# Fitting an antibody Fv to a trehalose transporter surface

A binding site that mixes hydrophobic and acidic side chains poses a chemical problem: the binder must cover the greasy parts without burying polar groups that then lack a partner. This site, on trehalose PTS II ABC from Ligilactobacillus acidipiscis, combined methionine, valine and leucines with histidines, carboxylates and exposed loop backbone. All structures were computed, and whether binding rose or fell was a prediction that no experiment checked.

Target sequence, possibly one domain of the protein: MALMFGFKKKSSKIELLAPSDGAVIDLSDTSDPVFSTGAMGIGFGLEPTDGSIYAPVAGKVTLIAETKHAIGFETSDGLQVLIHLGIDTVELKGRAFQLDVSQGQRVQAHTKLGTMNLRQIKAAGYKTTILTVITNSGELDLDFDLTTGETQSGRSVAQVTKK

Starting Fv: VH: EVQLVESGGGLVQPGGSLRLSCAASGFISFLVITHWVRQSPGKGLEWVARIGIRSGDTRYADSVKGRFTISADTSKNTAYLQMNSLRAEDTAIYYCSRGDAERSIGMFYWGQGTLVTVSS VL: DIQMTQSPILLSASVGDRVTITCRASQDIGYYLAWYQQRTNGSPRLLIYSASRLQSGVPSRFSGSRSGTDFTLTISSLQPEDEADYYCQQNNFDTETFGAGTKVEIK

Computed backbone of the complex, before any changes:
Amino acid sequence: MALMFGFKKKSSKIELLAPSDGAVIDLSDTSDPVFSTGAMGIGFGLEPTDGSIYAPVAGKVTLIAETKHAIGFETSDGLQVLIHLGIDTVELKGRAFQLDVSQGQRVQAHTKLGTMNLRQIKAAGYKTTILTVITNSGELDLDFDLTTGETQSGRSVAQVTKK
Amino acid sequence: EVQLVESGGGLVQPGGSLRLSCAASGFISFLVITHWVRQSPGKGLEWVARIGIRSGDTRYADSVKGRFTISADTSKNTAYLQMNSLRAEDTAIYYCSRGDAERSIGMFYWGQGTLVTVSS
Amino acid sequence: DIQMTQSPILLSASVGDRVTITCRASQDIGYYLAWYQQRTNGSPRLLIYSASRLQSGVPSRFSGSRSGTDFTLTISSLQPEDEADYYCQQNNFDTETFGAGTKVEIK
């Protein structure tokens, strides 16, 4: 009680959850050069083992790509987070994706968003890597701490600190 | 429909500075990469710099590193190229272009260009 | 930096001809290659992205292909409005590189 007198230590960590079961990899190790070079912001890749897709953060769904392969969120902390389902998968024109959320909807972290058909994506010649990025990271002073390796959906895999 | 308009070109002496602007209108994309590409008279295209508008990530061609700075003001939907220590070989038409992450492999939107002449 | 070697520098052909422009990358760039057209006094226009994907609004006579680090732009039946300069561009790395260009003339 007396330790918190007069100062509020609230630069708390914001957690990003794994959007699916699979393996977390560094963003720089993913094969999309726009994402892997950081041009879309800081974040991580996940190589999924299951096609179920979950929200990595709580927030408002601000964007659903017309082709259903990307979903954007805005958190109460002001992060703008994008998940991009696969690489170059805009070319599937909505095939292989089924989303159960709508633009404007509020979601909790780990809310099921829908599915991506991993077999169909691979059969079409595309990678299934899920890219999770903070698209407004250049407007914020963020520290980013990633835990790589095998995980399950809903586990915390990244810690983000606003300074 | 997206429109890109470059401005700020003109005549400048060697060693001088100039600031180009690229104003965008009629388009809001959640994934925007802005480029500057130049073309010397009678020559081909040369990439100069790029910026991830919201990420703040910048990349430069070796020929301009340390002399040019790309920046953006998202509230004005405008990108800038600050050109310092200008040389005669910087004389060119400067185009801005934009892509998004889905077609960022290619520069889909192009402006009309602005001429920069570096001459004494 | 990745160098893009484009050939030929100049191509002269008749209306209806099949024309082929090649571009070679100095190292592996995957399929991250674009082709652009620039008509006299015009701005560049994207034709092909991801080596072989036709941009919306571009005539189907244009096509792109890849074999390793060799990339090809093909115009299956040359039209008068195709007289222009053509550029390849790599964007696989943290820099972008254009080829030197190919001028296509109608003879």

Numbering ran sequentially along each chain rather than by an antibody scheme. Binder residues are marked VH or VL, and all others belong to the target. A script chose the substitutions, and each variant was built on and compared with the best design so far.

## 1. VH F30I/G56N

VH F30I/G56N gave a large predicted loss. VH Phe30, in CDR-H1, had rested against Leu63, while VH Gly56, in CDR-H2, only grazed Gly138. The variant could not be placed reliably, so its contacts were unknown. Isoleucine may have lacked the ring's reach, or asparagine may have crowded a tight loop. The starting design was kept.

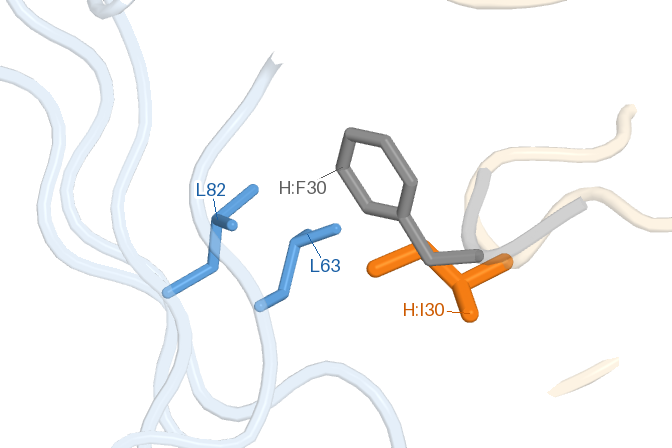
VH F30I near Leu63 and Leu82, with the old side chain in gray, the new one in orange and target residues in blue. Each close-up shows one of several predicted models, with close polar atoms joined by dashes; the text follows the consensus of the predictions, so the two can differ.

## 2. VH I33R and VL N92S

Combining VH I33R with VL N92S led to a large predicted loss. VH Ile33 had sat against Val34, Ala39 and Met40, whereas VL Asn92, in CDR-L3, merely brushed Pro33. No dependable binding geometry emerged. A charged arginine on that nonpolar patch seemed the likelier cause, and both substitutions were dropped.

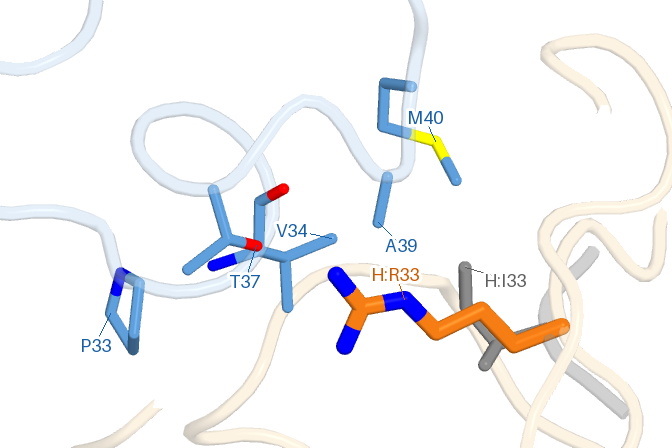
VH I33R near Val34, Ala39 and Met40, with the variant laid onto the earlier design's pose.

## 3. VH G56Y/S104E

A large predicted loss followed VH G56Y/S104E. VH Ser104, in CDR-H3, had touched Val34, a poor neighbour for a carboxylate, and tyrosine added considerable bulk where VH Gly56 approached Gly138. Either could have disturbed the fit, but the modelled complex was too uncertain to say. The starting design stood.

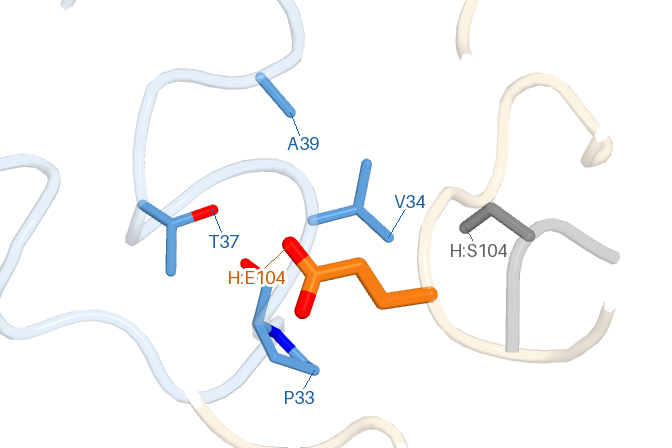
VH S104E near Pro33 and Val34, with the variant superimposed on the earlier design's pose.

## 4. VH E102T/I105K and VL Y32N

VH E102T/I105K with VL Y32N produced a large predicted loss and was discarded. VH Glu102 had hydrogen-bonded to His69 and His84 and touched Val90, while VH Ile105 lay just within reach of Asp88. In CDR-L1, VL Tyr32 had covered Pro33 and bonded to the Ser31 backbone. The new arrangement was unresolved, but shortening two contacting side chains plausibly cost more than lysine could recover near Asp88.

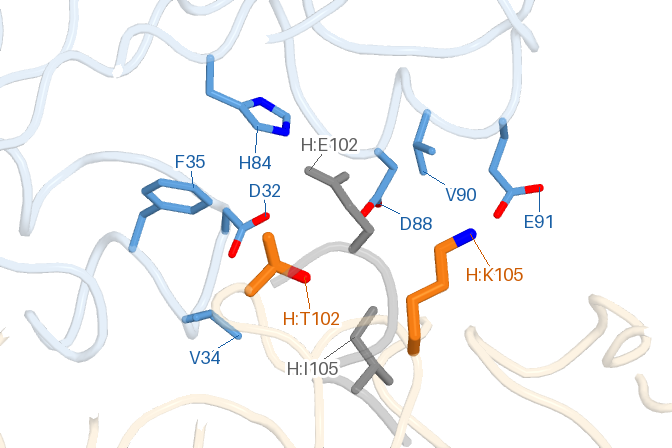
VH E102T/I105K near His84, Asp88 and Val90, with the variant laid onto the earlier design's pose.

## 5. VH L31S/D57N and VL Y49L

For VH L31S/D57N with VL Y49L, the result was a large predicted loss. VH Leu31 had met Met40 and Leu82, VH Asp57 had lain along Gly38 and Ala39, and framework VL Tyr49 had hydrogen-bonded to Glu91. The variant's position was uncertain. Serine offered little hydrophobic surface and leucine had no hydroxyl for Glu91, either of which might explain the result. The starting design remained in place.

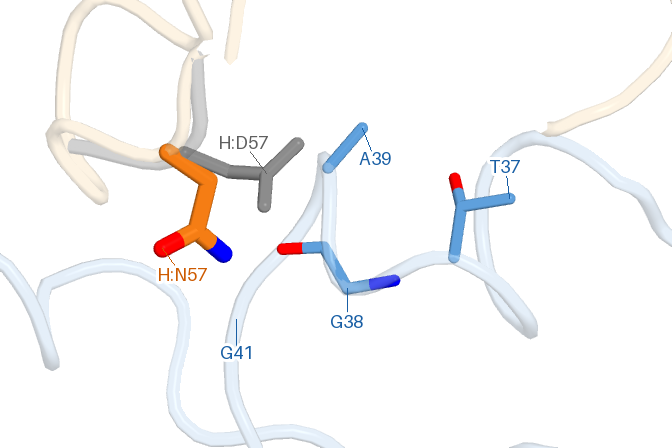
VH D57N beside Gly38 and Ala39, with the variant overlaid on the earlier design's pose.

## 6. VH F30R/R54Y/D57T

VH F30R/R54Y/D57T came out as a large predicted loss and was not kept. VH Arg54 had formed a salt bridge with Glu139, hydrogen-bonded to Gln80, touched Asn136 and paired its backbone with Gly138. The other substitutions put a charge where VH Phe30 met Leu63 and a branched side chain beside Gly38 and Ala39. Without a trustworthy model, their effects could not be separated.

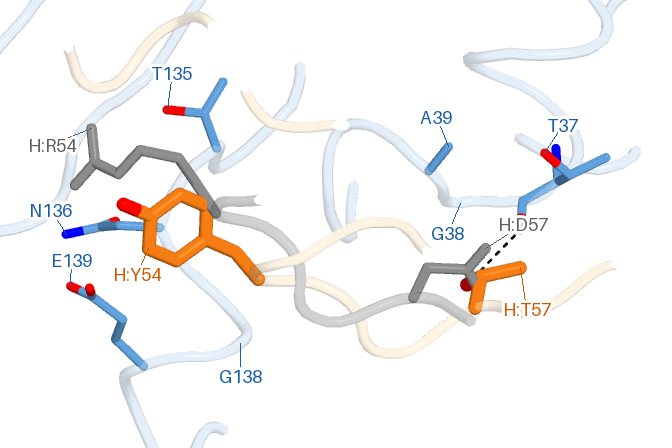
VH R54Y/D57T near Gly38, Ala39, Asn136 and Glu139.

## 7. VH E102L and VL Y31K

VH E102L together with VL Y31K gave a predicted gain. VH Leu102 gave up the glutamate's contacts with His84 and Val90 and held His69 through a backbone hydrogen bond. VL Lys31 replaced the tyrosine's hydrogen bond to Asp88 with a salt bridge, and VH Leu31 newly reached Thr135.

Leucine may have avoided the cost of stripping water from a carboxylate, while lysine complemented the acidic edge of the site. Neither was tested alone. This variant became the best design so far.

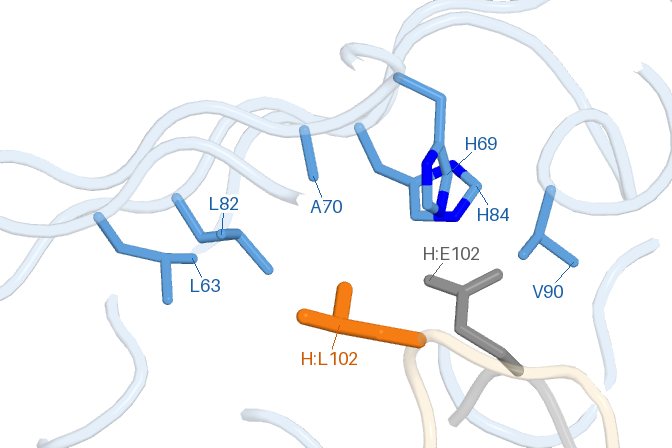
VH E102L among Leu63, His69, Ala70, Leu82, His84 and Val90.

## 8. VH G56D/S104H and VL F93Y

With VH G56D/S104H and VL F93Y came a large predicted loss. VH Ser104 had by then been hydrogen-bonding to Asp88, and VL Phe93 had lightly touched Pro33 and Thr37. No reliable complex was obtained. Histidine may have been too large for the serine's place, and aspartate added both bulk and charge beside Gly138, next to the acidic Glu139. Variant 7 was retained.

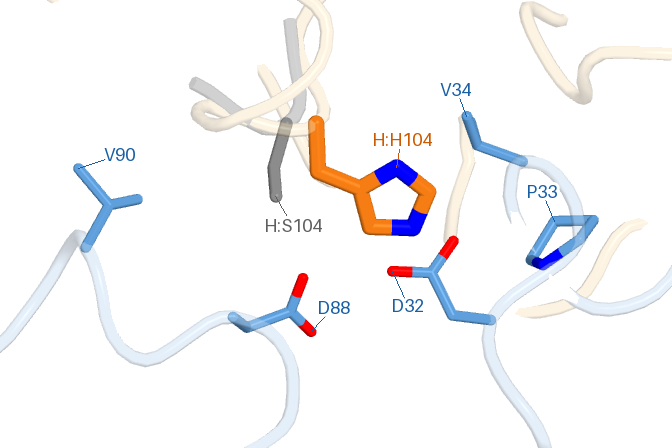
VH S104H near Val34, Asp88 and Val90.

## 9. VH I33L/R50F and VL Y32L

VH I33L/R50F plus VL Y32L brought a large predicted loss, leaving variant 7 ahead. Phenylalanine could not reproduce the hydrogen bond from VH Arg50 to Thr37, nor leucine the one from VL Tyr32 to the Ser31 backbone. VH I33L also changed the branching against Val34, Ala39 and Met40. The binding geometry was unclear, but the result suggested that hydrophobic groups were poor replacements for these polar contacts.

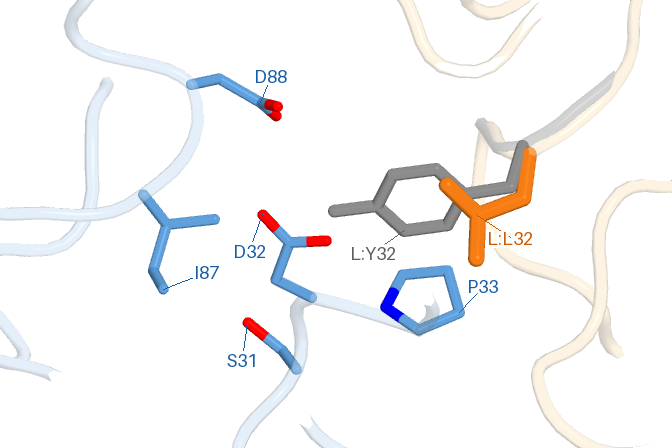
VL Y32L near Ser31, Pro33 and Asp88, with the variant laid onto the earlier design's pose.

## 10. VH R54G/G99M

VH R54G/G99M yielded a predicted gain. VH Gly54 kept the backbone bond to Gly138 but surrendered the arginine's contacts with Gln80, Asn136 and Glu139. VH Phe30 now lay against Gln80, Thr135 and Asn136, and VH Met99 reached Val34 where glycine had made no steady contact. Hydrogen bonds disappeared from VH Ser55 to Thr135, VH Ser104 to Asp88 and VL Tyr32 to Ser31.

Removing the arginine may have made room for the phenyl ring, which the bulky tyrosine of variant 6 would not have done, although the methionine could also have contributed. Both substitutions were carried forward.

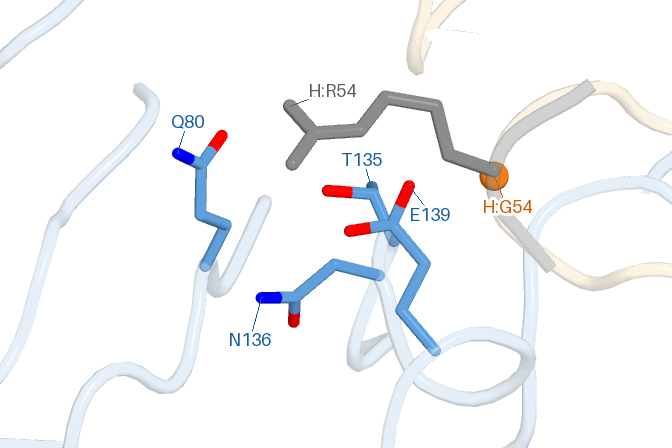
VH R54G near Gln80, Thr135, Asn136 and Glu139.

## 11. VH D57Y and VL R53K/N91R

A predicted loss resulted from VH D57Y with VL R53K/N91R. VH Tyr57 kept the contacts with Gly38 and Ala39 and added a hydrogen bond to the Thr37 backbone, but VH Arg59 lost its own bond there. In CDR-L2, VL Lys53 only skimmed Glu91 and Tyr126, where arginine had formed a salt bridge with Glu91. VL Arg91 made only glancing contact with Pro33 and Val34.

VH Ser55 regained its bond to Thr135, while VH Phe30 left Asn136 and VH Ile105 left Pro33. The missing salt bridge was one plausible cause, and variant 10 stayed the best design so far.

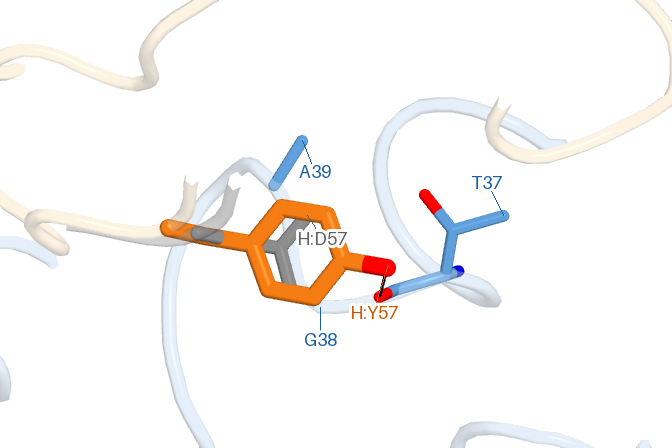
VH D57Y beside Thr37, Gly38 and Ala39.

## 12. VH T34M/D57N and VL E96Y

VH T34M/D57N with VL E96Y registered a predicted gain. Like the threonine before it, VH Met34 made no steady target contact. VH Asn57 lay along Gly38 and Ala39 as aspartate had, and VL Tyr96 just reached Val34, which the glutamate had not. VH Arg50 took over Ala39 from VH Ile33, VH Ile105 took over Val34 from VH Met99, and VH Ser104 bonded to Glu91. VH Arg59 lost its bond to Thr37.

These contacts did not clearly explain the gain, though shedding two negative charges may have suited an acidic site. VH D57N had also appeared in variant 5, suggesting that the loss there came from its companions. All three substitutions were kept.

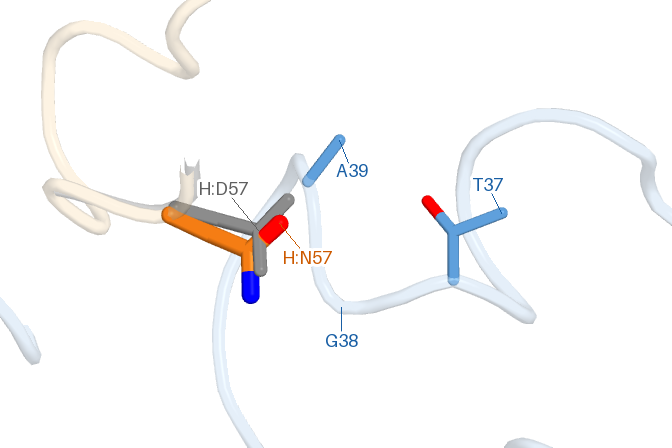
VH D57N alongside Thr37, Gly38 and Ala39.

## 13. VH M99G/L102E and VL R53Y

VH M99G/L102E combined with VL R53Y showed a large predicted loss. VH Leu102 had by then nestled against Leu63, Ala70 and Leu82; glutamate exchanged these contacts for Val90 and hydrogen bonds to His69 and His84. VH Gly99 lost the methionine's faint touch on Val34. VL Tyr53 stayed against Glu91 but lacked both the salt bridge and the bond to Tyr126. VH Phe30 shifted from Asn136 and Glu139 to Leu82, and VH Leu31 left Leu63.

Read alongside variant 7, this suggested that filling the hydrophobic pocket mattered more than bonding to the histidines, though the lost salt bridge confounded the comparison. Variant 12 was retained.

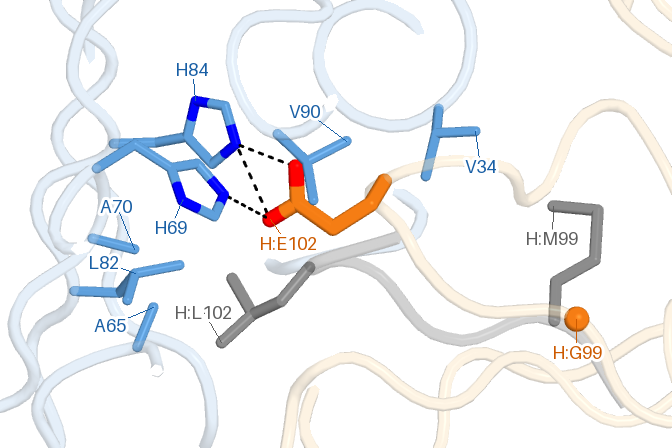
VH M99G/L102E near Val34, His69, Ala70, Leu82 and His84.

## 14. VH A101L/I105L and VL R53Y

VH A101L/I105L with VL R53Y ended in a predicted loss and was set aside. VH Leu101 added Val34 to the alanine's contacts with Phe35 and Met40, while VH Leu105 kept Pro33 but lost Val34. VL Tyr53 bonded to Tyr126 but could not form a salt bridge with Glu91. VH Leu102 lost its backbone bond to His69, and VH Ser104 its bond to Glu91. The extra bulk may have nudged CDR-H3 out of place, adding to the cost of removing the arginine.

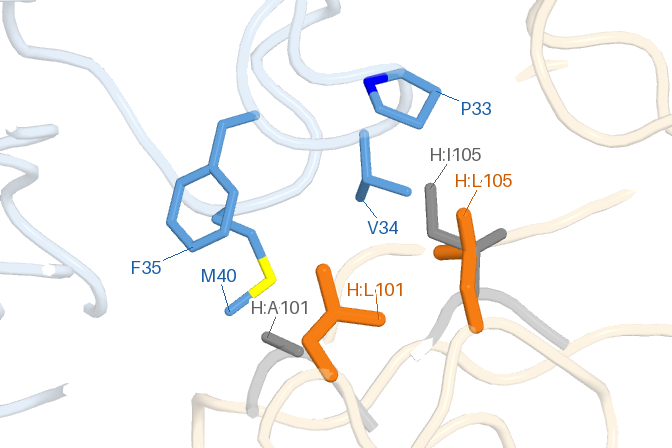
VH A101L/I105L near Pro33, Val34, Phe35 and Met40.

## The resulting design

Variant 12 was the best overall, with a confidently modelled interface and a large predicted gain over the start. It carried VH T34M/R54G/D57N/G99M/E102L and VL Y31K/E96Y.

Final Fv: VH: EVQLVESGGGLVQPGGSLRLSCAASGFISFLVIMHWVRQSPGKGLEWVARIGIGSGNTRYADSVKGRFTISADTSKNTAYLQMNSLRAEDTAIYYCSRMDALRSIGMFYWGQGTLVTVSS VL: DIQMTQSPILLSASVGDRVTITCRASQDIGKYLAWYQQRTNGSPRLLIYSASRLQSGVPSRFSGSRSGTDFTLTISSLQPEDEADYYCQQNNFDTYTFGAGTKVEIK

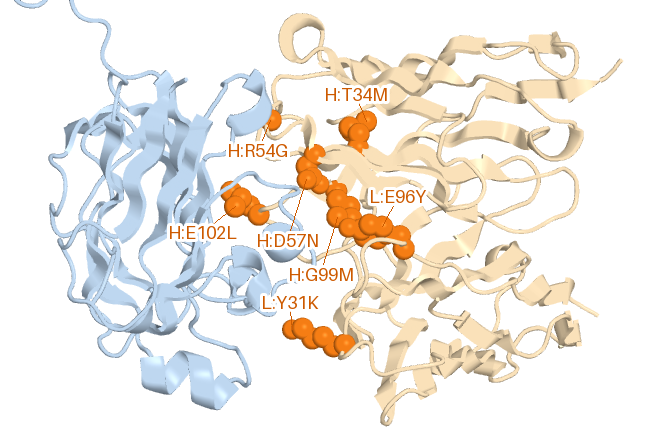
The final complex, with the target in pale blue, the binder in pale orange and side chains that differ from the start as orange spheres.

## What this target wants from a binder

The predictions favored a hydrophobic centre, although substitutions always came in groups and each preference was therefore an inference. VH Leu102 filled the pocket of Leu63, Ala70 and Leu82. VH Leu31, Ile33 and Ala101 surrounded Met40, and VH Ile105 covered Pro33 and Val34.

At the acidic edge, the models favored positive charges and hydrogen-bond donors: VL Lys31 for Asp88 and Glu91, VL Arg53 for Glu91 and Tyr126, VL Tyr32 for Asp88, and VH Ser104 for Glu91. CDR-H2 did best with small residues, VH Gly54 and Ser55 bonding to the Gly138 backbone and leaving space for VH Phe30, while VH Arg50 held Thr37.

The predictions argued against charged or small polar side chains on the hydrophobic centre and against added bulk in CDR-H3 at VH Ala101 or Ser104. Every variant that replaced VH Phe30, Ile33 or Gly56, or VL Tyr32 or Arg53, gave a predicted loss, so these were the residues to preserve.